Student: The target is a MoaD/ThiS family protein from Eubacteriales, possibly one domain of it: MITVKYIGLYSDLAGITEEKLEIPAEGTTARQLAIELCERFGPEFEHVVFESNRSGWSCAMFINGRAASMKSPIQDGNVITITYQLEGGD

The starting nanobody, numbered sequentially along the chain, is: QVQLQESGGGLVQPGGSLRLSCAASGTTLEGRPLGWYRQAPGKERELVASINNNGKIRYAESVEGRFTISRDNVKNTLYLQMNSLKPEDTAMYYCRDYRTRSWGQGTQVTVSS

Predicted structure:
């Protein structure tokens, strides 16, 4: 299982602060996880997670405290944190 | 292994009601993030309603006020009460356990005169 934590605005839009999810046996990536979360939490959540056409992050995603790219693999036991980018100040 | 089985679909006239059920085996549904989705022919799958691990509920705008998601922890079953049905609600309906990423096999809802 992985733990996904939602900080500030992301928690408000998701309606939860943290949850545990299983990963598929074939594995998954930060991008694929984010797509599934946006499908569940709706377009307002997606707007603050992805740039247009899912071309890049509008959020910051961390895996075990290290910044994740969209291709970053997600592994069993990981702690995923979704928060805002620091440079934007929002 | 989590297994989900939907039931309760059928043919109904516009304005009618149906209650869908999603029975789970291999796990308990209590405290799990769960949802109902639908997919009409030729369209992408869309969220209808969800319930988070803390009990917070969401509805798609198109169904809000007409559909009600609920969970019976004793029967280990997720429900979707669908009232004031419209032809646009015609779709295959699926339940989902977000924790395991499991889907049910689906139950067909058809709304036509």
């Amino acid at each position: 299982m992985i733990t996904v934590k939602y900080i500030g605005l992301y928690s408000d839009l998701a309606g939860i602060t943290e949850e545990k999810l299983e990963i598929p046996a074939e594995g998954t990536t930060a991008r694929q996880l984010a797509i599934e979360l946006c499908e569940r939490f709706g377009p307002e959540f997606e707007h603050v997670v992805f740039e247009s056409n899912r071309s890049g992050w509008s959020c910051a995603m961390f895996i075990n405290g290290r910044a994740a790219s969209m291709k970053s693999p997600i592994q069993d036991g990981n702690v995923i944190t979704i928060t805002y980018q620091l440079e934007g100040g929002d | 292994q989590v297994q989900l089985q939907e039931s309760g679909g059928g043919l109904v006239q516009p304005g009618g009601s149906l209650r869908l059920s999603c029975a789970a085996s291999g796990t308990t549904l209590e405290g799990r993030p769960l949802g109902w989705y639908r997919q009409a022919p030729g369209k992408e799958r869309e969220l209808v309603a969800s319930i988070n691990n803390n009990g917070k509920i969401r509805y798609a705008e198109s169904v809000e006020g007409r559909f009600t998601i609920s969970r019976d922890n004793v029967k280990n079953t997720l429900y979707l009460q669908m009232n004031s049905l419209k032809p646009e609600d015609t779709a295959m309906y699926y339940c989902r356990d977000y924790r395991t990423r499991s889907w049910g096999q689906g139950t067909q809802v058809t709304v036509s005169s």

Tutor: All structures and binding effects here are computed and would need testing by experiment.

Student: The first step is N52L+R58D in CDR2. N52 hydrogen-bonds to the backbone of target A14 and rests on I16; R58 bonds to the target backbone at L13 and A14. What happens?

Tutor: The pair is predicted to destabilize the complex, leaving no reliable pose. Neither new side chain normally donates hydrogen bonds, which may matter, but their effects can't be separated.

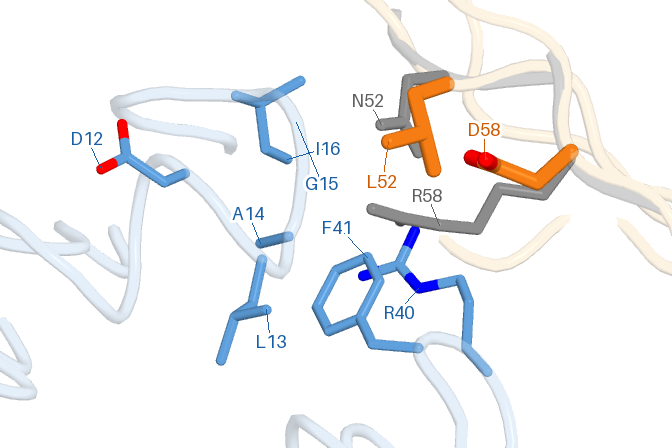
N52L+R58D overlaid on the parent's pose near target L13, A14 and I16, with old side chains gray, new ones orange and target residues blue. The close-ups each come from a single predicted structure, whose polar contacts are dashed; a bond that most other predictions lack is treated as absent in the text.

Student: What about changing only that backbone-bonding arginine, with R58N?

Tutor: Predicted affinity is essentially unchanged, so the parent stays. N58 and binder S50 bond to the backbone of target R40, and binder K56 to that of target D12, while N52 leaves I16. The gains and losses may cancel.

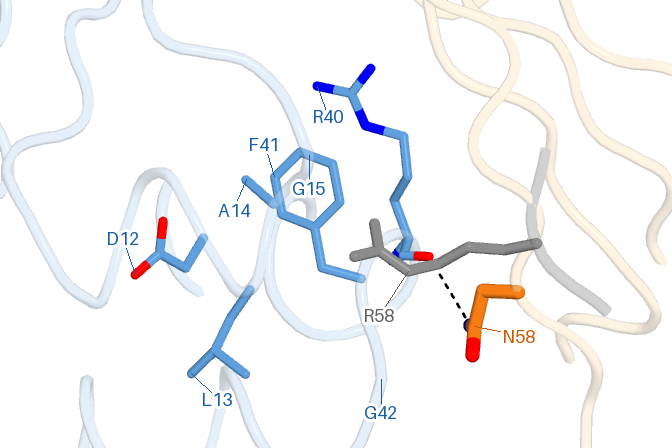
R58N with target D12, A14 and R40.

Student: In CDR3, T100 lies against target E22. Does T100R help?

Tutor: It is a poorer predicted binder, with no settled placement. Arginine might have paired with the glutamate, but nearby opposite charges evidently aren't enough.

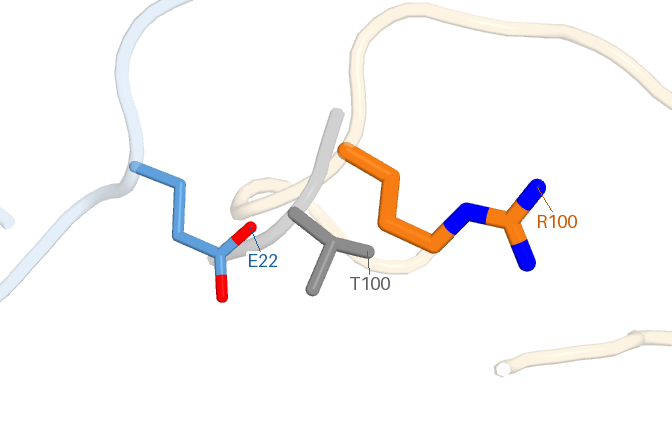
T100R overlaid on the parent's pose beside target E22.

Student: R101 touches target P24 and forms a salt bridge with E36. And R101K?

Tutor: That is expected to reduce affinity, and the docking becomes uncertain. Lysine keeps the charge, so arginine's reach or flat, hydrogen-bonding tip probably matters.

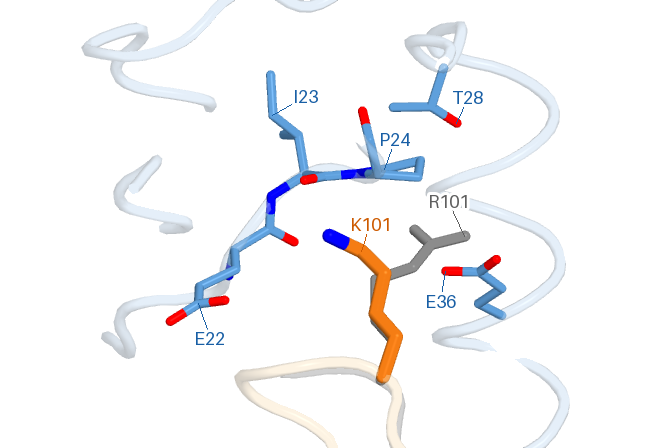
R101K overlaid on the parent's pose near target P24 and E36.

Student: Next is N54S+R58K. N54 bonds to the backbone of target G15 and touches I16, while R58 holds the backbone at L13 and A14.

Tutor: The modelled interface deteriorates, with no dependable pose. Both side chains get shorter and may miss their partners, though either could be responsible.

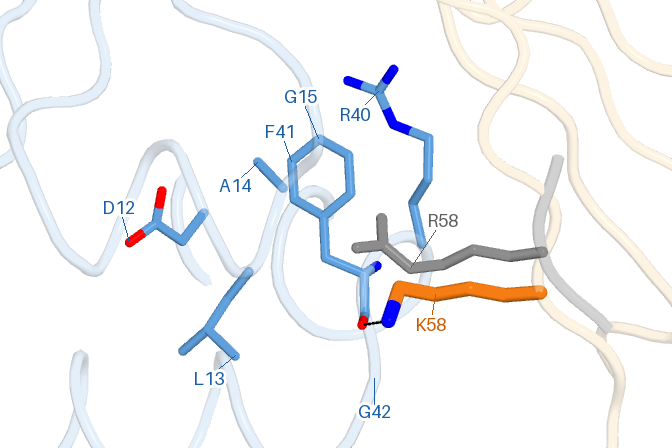
R58K with target L13, A14 and G15.

Student: What of N52L+R99Q? N52 contacts target A14 and I16; R99 touches target M1 and pairs backbone to backbone with E22.

Tutor: This is computed to be unfavorable, and no clear binding mode emerges. Both variants containing N52L fare worse, perhaps through its lost hydrogen bond, but neither isolates it.

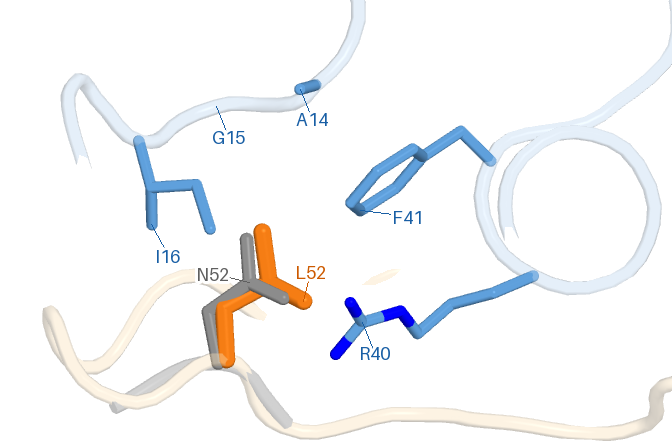
N52L overlaid on the parent's pose near target A14 and I16.

Student: R96 in CDR3 only grazes target E39. How does R96I do?

Tutor: It is a poorer predicted binder, lacking a trustworthy pose. So faint a contact hardly explains that; the positive charge may be useful near this acidic helix.

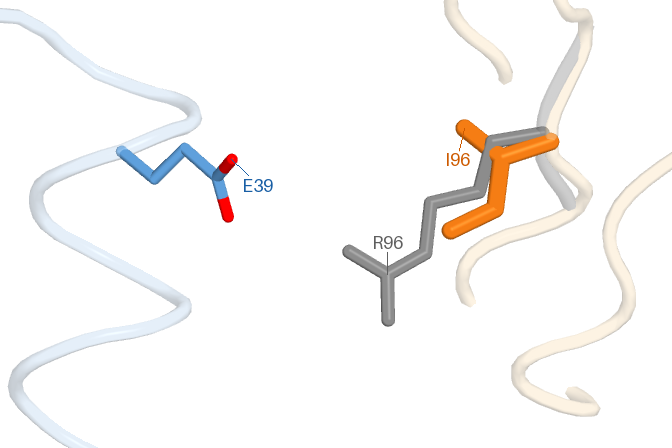
R96I overlaid on the parent's pose near target E39.

Student: And L34V, where the CDR1 leucine has no lasting contact with the target?

Tutor: It is predicted to destabilize the complex, and the placement turns uncertain. Contacts offer no explanation, though leucine may support the nanobody's own fold.

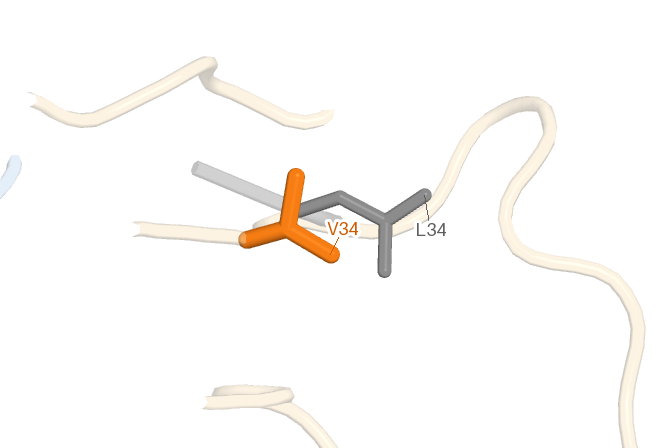
L34V, with no target residue close enough to draw.

Student: What does N54Y do to the asparagine that meets target G15 and I16?

Tutor: Affinity is expected to fall, with no credible pose. A large ring probably can't reproduce the small amide's fit against the target loop.

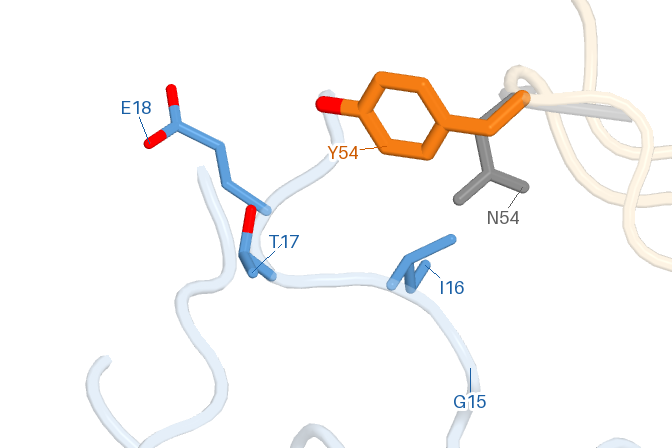
N54Y overlaid on the parent's pose near target G15 and I16.

Student: R99 touches target M1 and pairs with the E22 backbone. Could R99L serve?

Tutor: It is computed to be unfavorable, and the docking is unresolved. Leucine could still make the backbone bond, so the arginine side chain seems to contribute something itself.

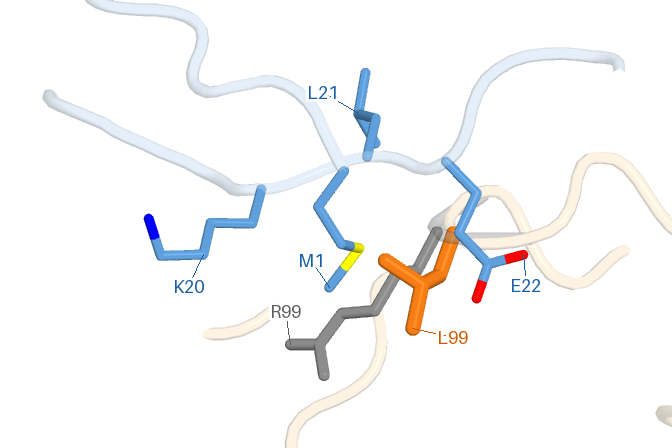
R99L with target M1, K20 and E22.

Student: Now P33D+Y98M. P33 in CDR1 brushes target E19 and R40, and Y98 lies against R40.

Tutor: The modelled interface deteriorates, leaving no firm pose. Losing the ring against R40 or the proline's rigidity could each be the cause.

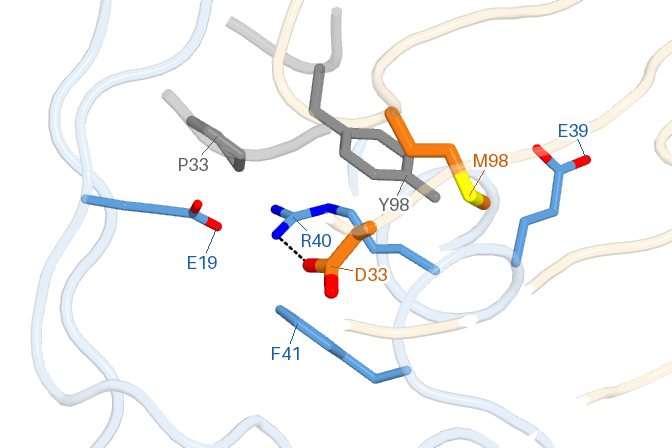
P33D+Y98M with target E19, E39 and R40.

Student: How about S50A+T100I? S50 in CDR2 just reaches target R40, and T100 rests on target E22.

Tutor: This is predicted to stabilize the complex and becomes the parent. A50 and I100 touch those same partners only lightly, but the pose shifts. Binder N52 leaves target A14 and I16 to hydrogen-bond with R40, including its backbone. Framework L47 meets target E39, and N54 loses its bond to G15. The gain probably comes from this reseating, and neither replacement can take sole credit.

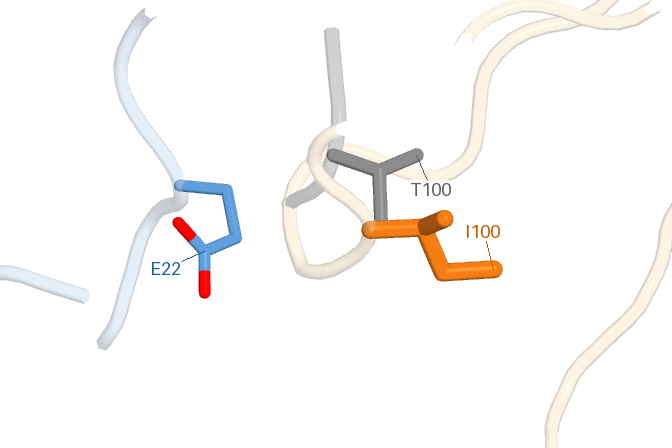
T100I beside target E22.

Student: In this parent R58 lies against target R40 and G42. What does R58N do here?

Tutor: It is expected to enhance affinity and is carried forward. N58 bonds to the backbone of target E39, binder P33 and A50 settle against R40, and Y98 reaches target E36. The shifted pose apparently gives a previously neutral replacement a better setting.

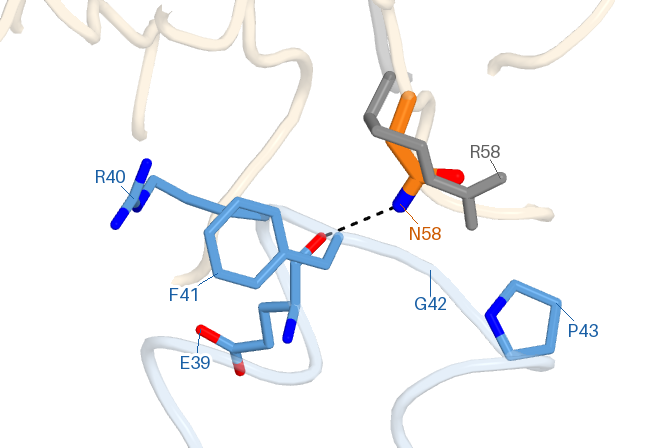
R58N with target E39, R40 and G42.

Student: N54 now only skims target A14 and G15. What about N54L?

Tutor: It is a much poorer predicted binder, with no reliable pose. Such light contacts don't explain the size of the loss. Since tyrosine also fares worse, asparagine may help shape the CDR2 turn.

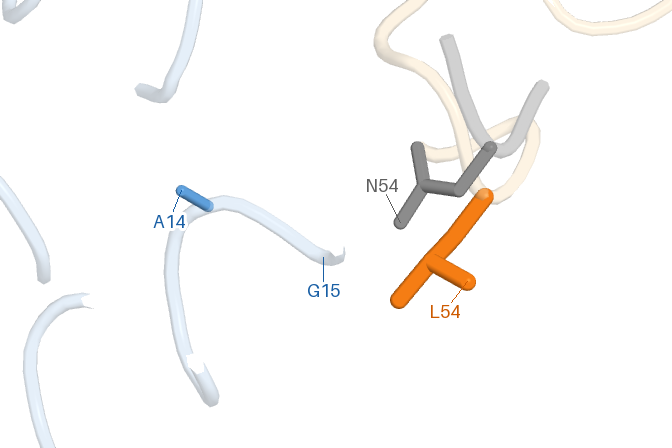
N54L with target A14 and G15.

Student: Then I100V+R101L. I100 grazes target E22. R101 now forms salt bridges with target E22 and D76, bonds to the I23 backbone and touches P24 and A25.

Tutor: The pair is predicted to destabilize the complex greatly, and no definite pose remains. Leucine can make none of those polar side-chain contacts, so it is the likelier cause, though valine isn't tested alone.

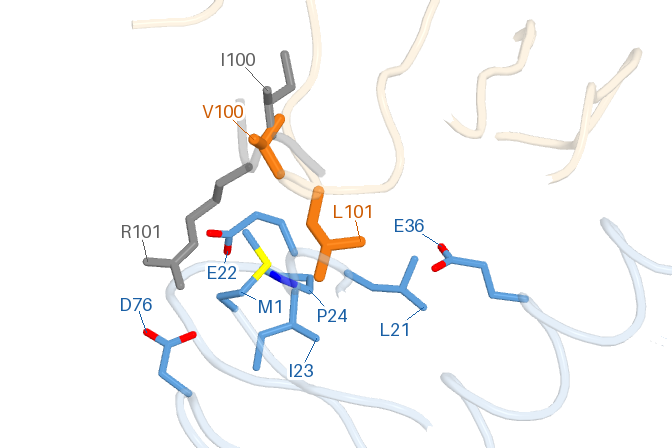
I100V+R101L overlaid on the parent's pose near target E22, I23 and D76.

Student: N53 in CDR2 leans on target I16. And N53A?

Tutor: The modelled interface improves, making this the parent. A53 has no persistent target contact, and binder P33 leaves target R40. The contacts don't account for the gain; perhaps the amide sat awkwardly against a hydrophobic neighbour.

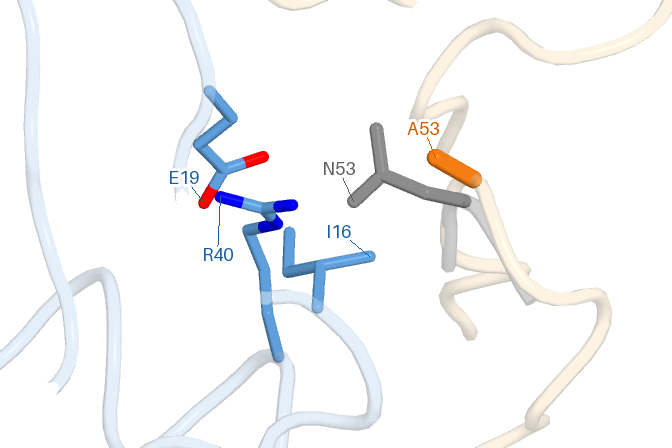
N53A with target I16, E19 and R40.

Student: What of N58M+Y98W? N58 bonds to the backbone of target E39. Y98 pairs with the target's E22 backbone and lies against E36 and R40.

Tutor: It is computed to be strongly unfavorable, without a convincing pose. Methionine gives up the hydrogen bond and tryptophan may crowd the helix, but the blame can't be divided.

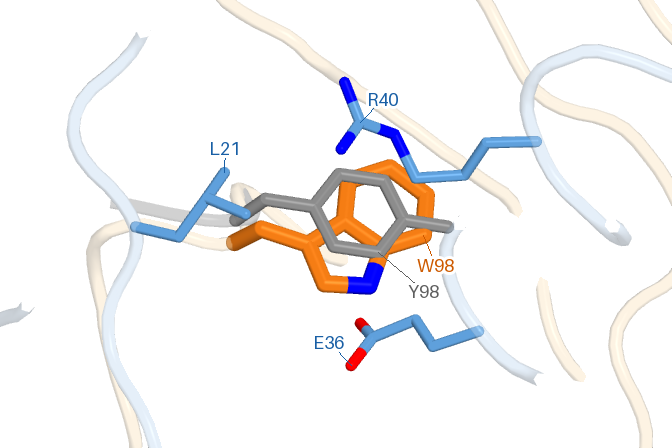
Y98W overlaid on the parent's pose near target L21, E36 and R40.

Student: R96 now has a salt bridge with target E36. What follows from R96Y?

Tutor: It is expected to reduce affinity. Y96 makes no steady contact. Binder Y37 gains a bond to target E39 and P33 returns to R40, but N52 loses its bond to the R40 backbone, and Y98 its E22 pairing and E36 contact. As with isoleucine, removing the charge seems costly.

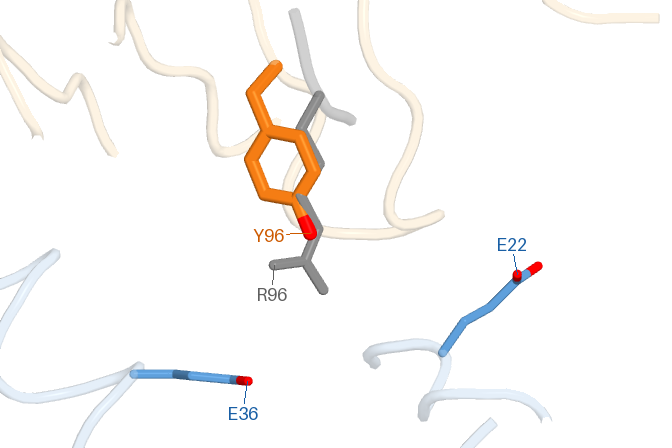
R96Y with target E22 and E36.

Student: And R32H+N58R? R32 in CDR1 has no lasting target contact, and N58 bonds to the backbone of target E39.

Tutor: This is a better predicted binder and becomes the parent. H32 also stays clear of the target. R58 keeps the E39 bond and spreads over target R40, F41 and G42. Binder R99 gains a bond to the target's K20 backbone, while A50 leaves R40 and Y98 leaves E36. The broader contact may help, but asparagine did better here earlier, so H32 or N53A may also matter.

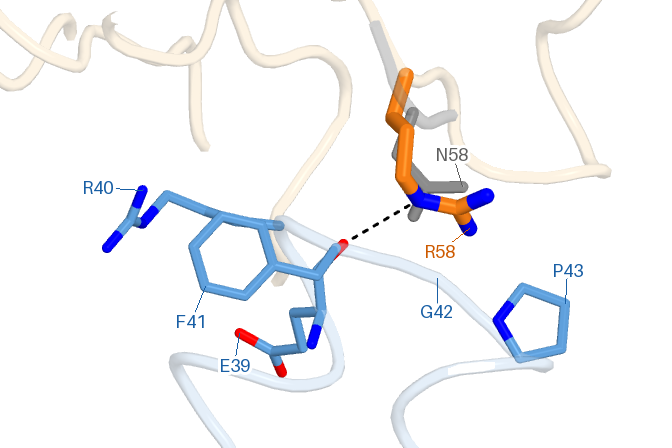
N58R with target E39, R40, F41 and G42.

Student: Which design is best overall?

Tutor: That one, carrying R32H+S50A+N53A+T100I with R58 restored. It is a far better predicted binder than the start, with a confidently modelled interface: QVQLQESGGGLVQPGGSLRLSCAASGTTLEGHPLGWYRQAPGKERELVAAINANGKIRYAESVEGRFTISRDNVKNTLYLQMNSLKPEDTAMYYCRDYRIRSWGQGTQVTVSS

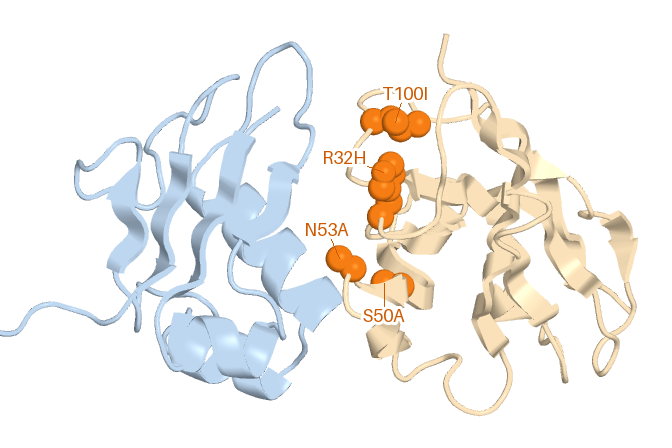
The final complex, with the target pale blue, the binder pale orange and side chains that differ from the start as orange spheres.

Student: So what does this target want from a binder?

Tutor: The predictions favor a grip on two patches. At the target's helix end, E39 to G42, they favor hydrogen-bond donors: asparagine at binder position 52, and arginine or asparagine at 58, depending on context. Binder L47 and Y98 add packing against target E39 and R40.

For the target's acidic E22, D76 and E36, they favor arginines at binder positions 101 and 96, with Y98 pairing to the E22 backbone and R99 bonding to that of K20. They also favor alanine at binder position 53, A50 together with I100, and keeping L34 and N54 despite their sparse contacts.

They disfavor hydrophobic replacements for R96, R99 or N54, lysine at 101 and an extra arginine at 100, although several of these were tried only before the pose shifted.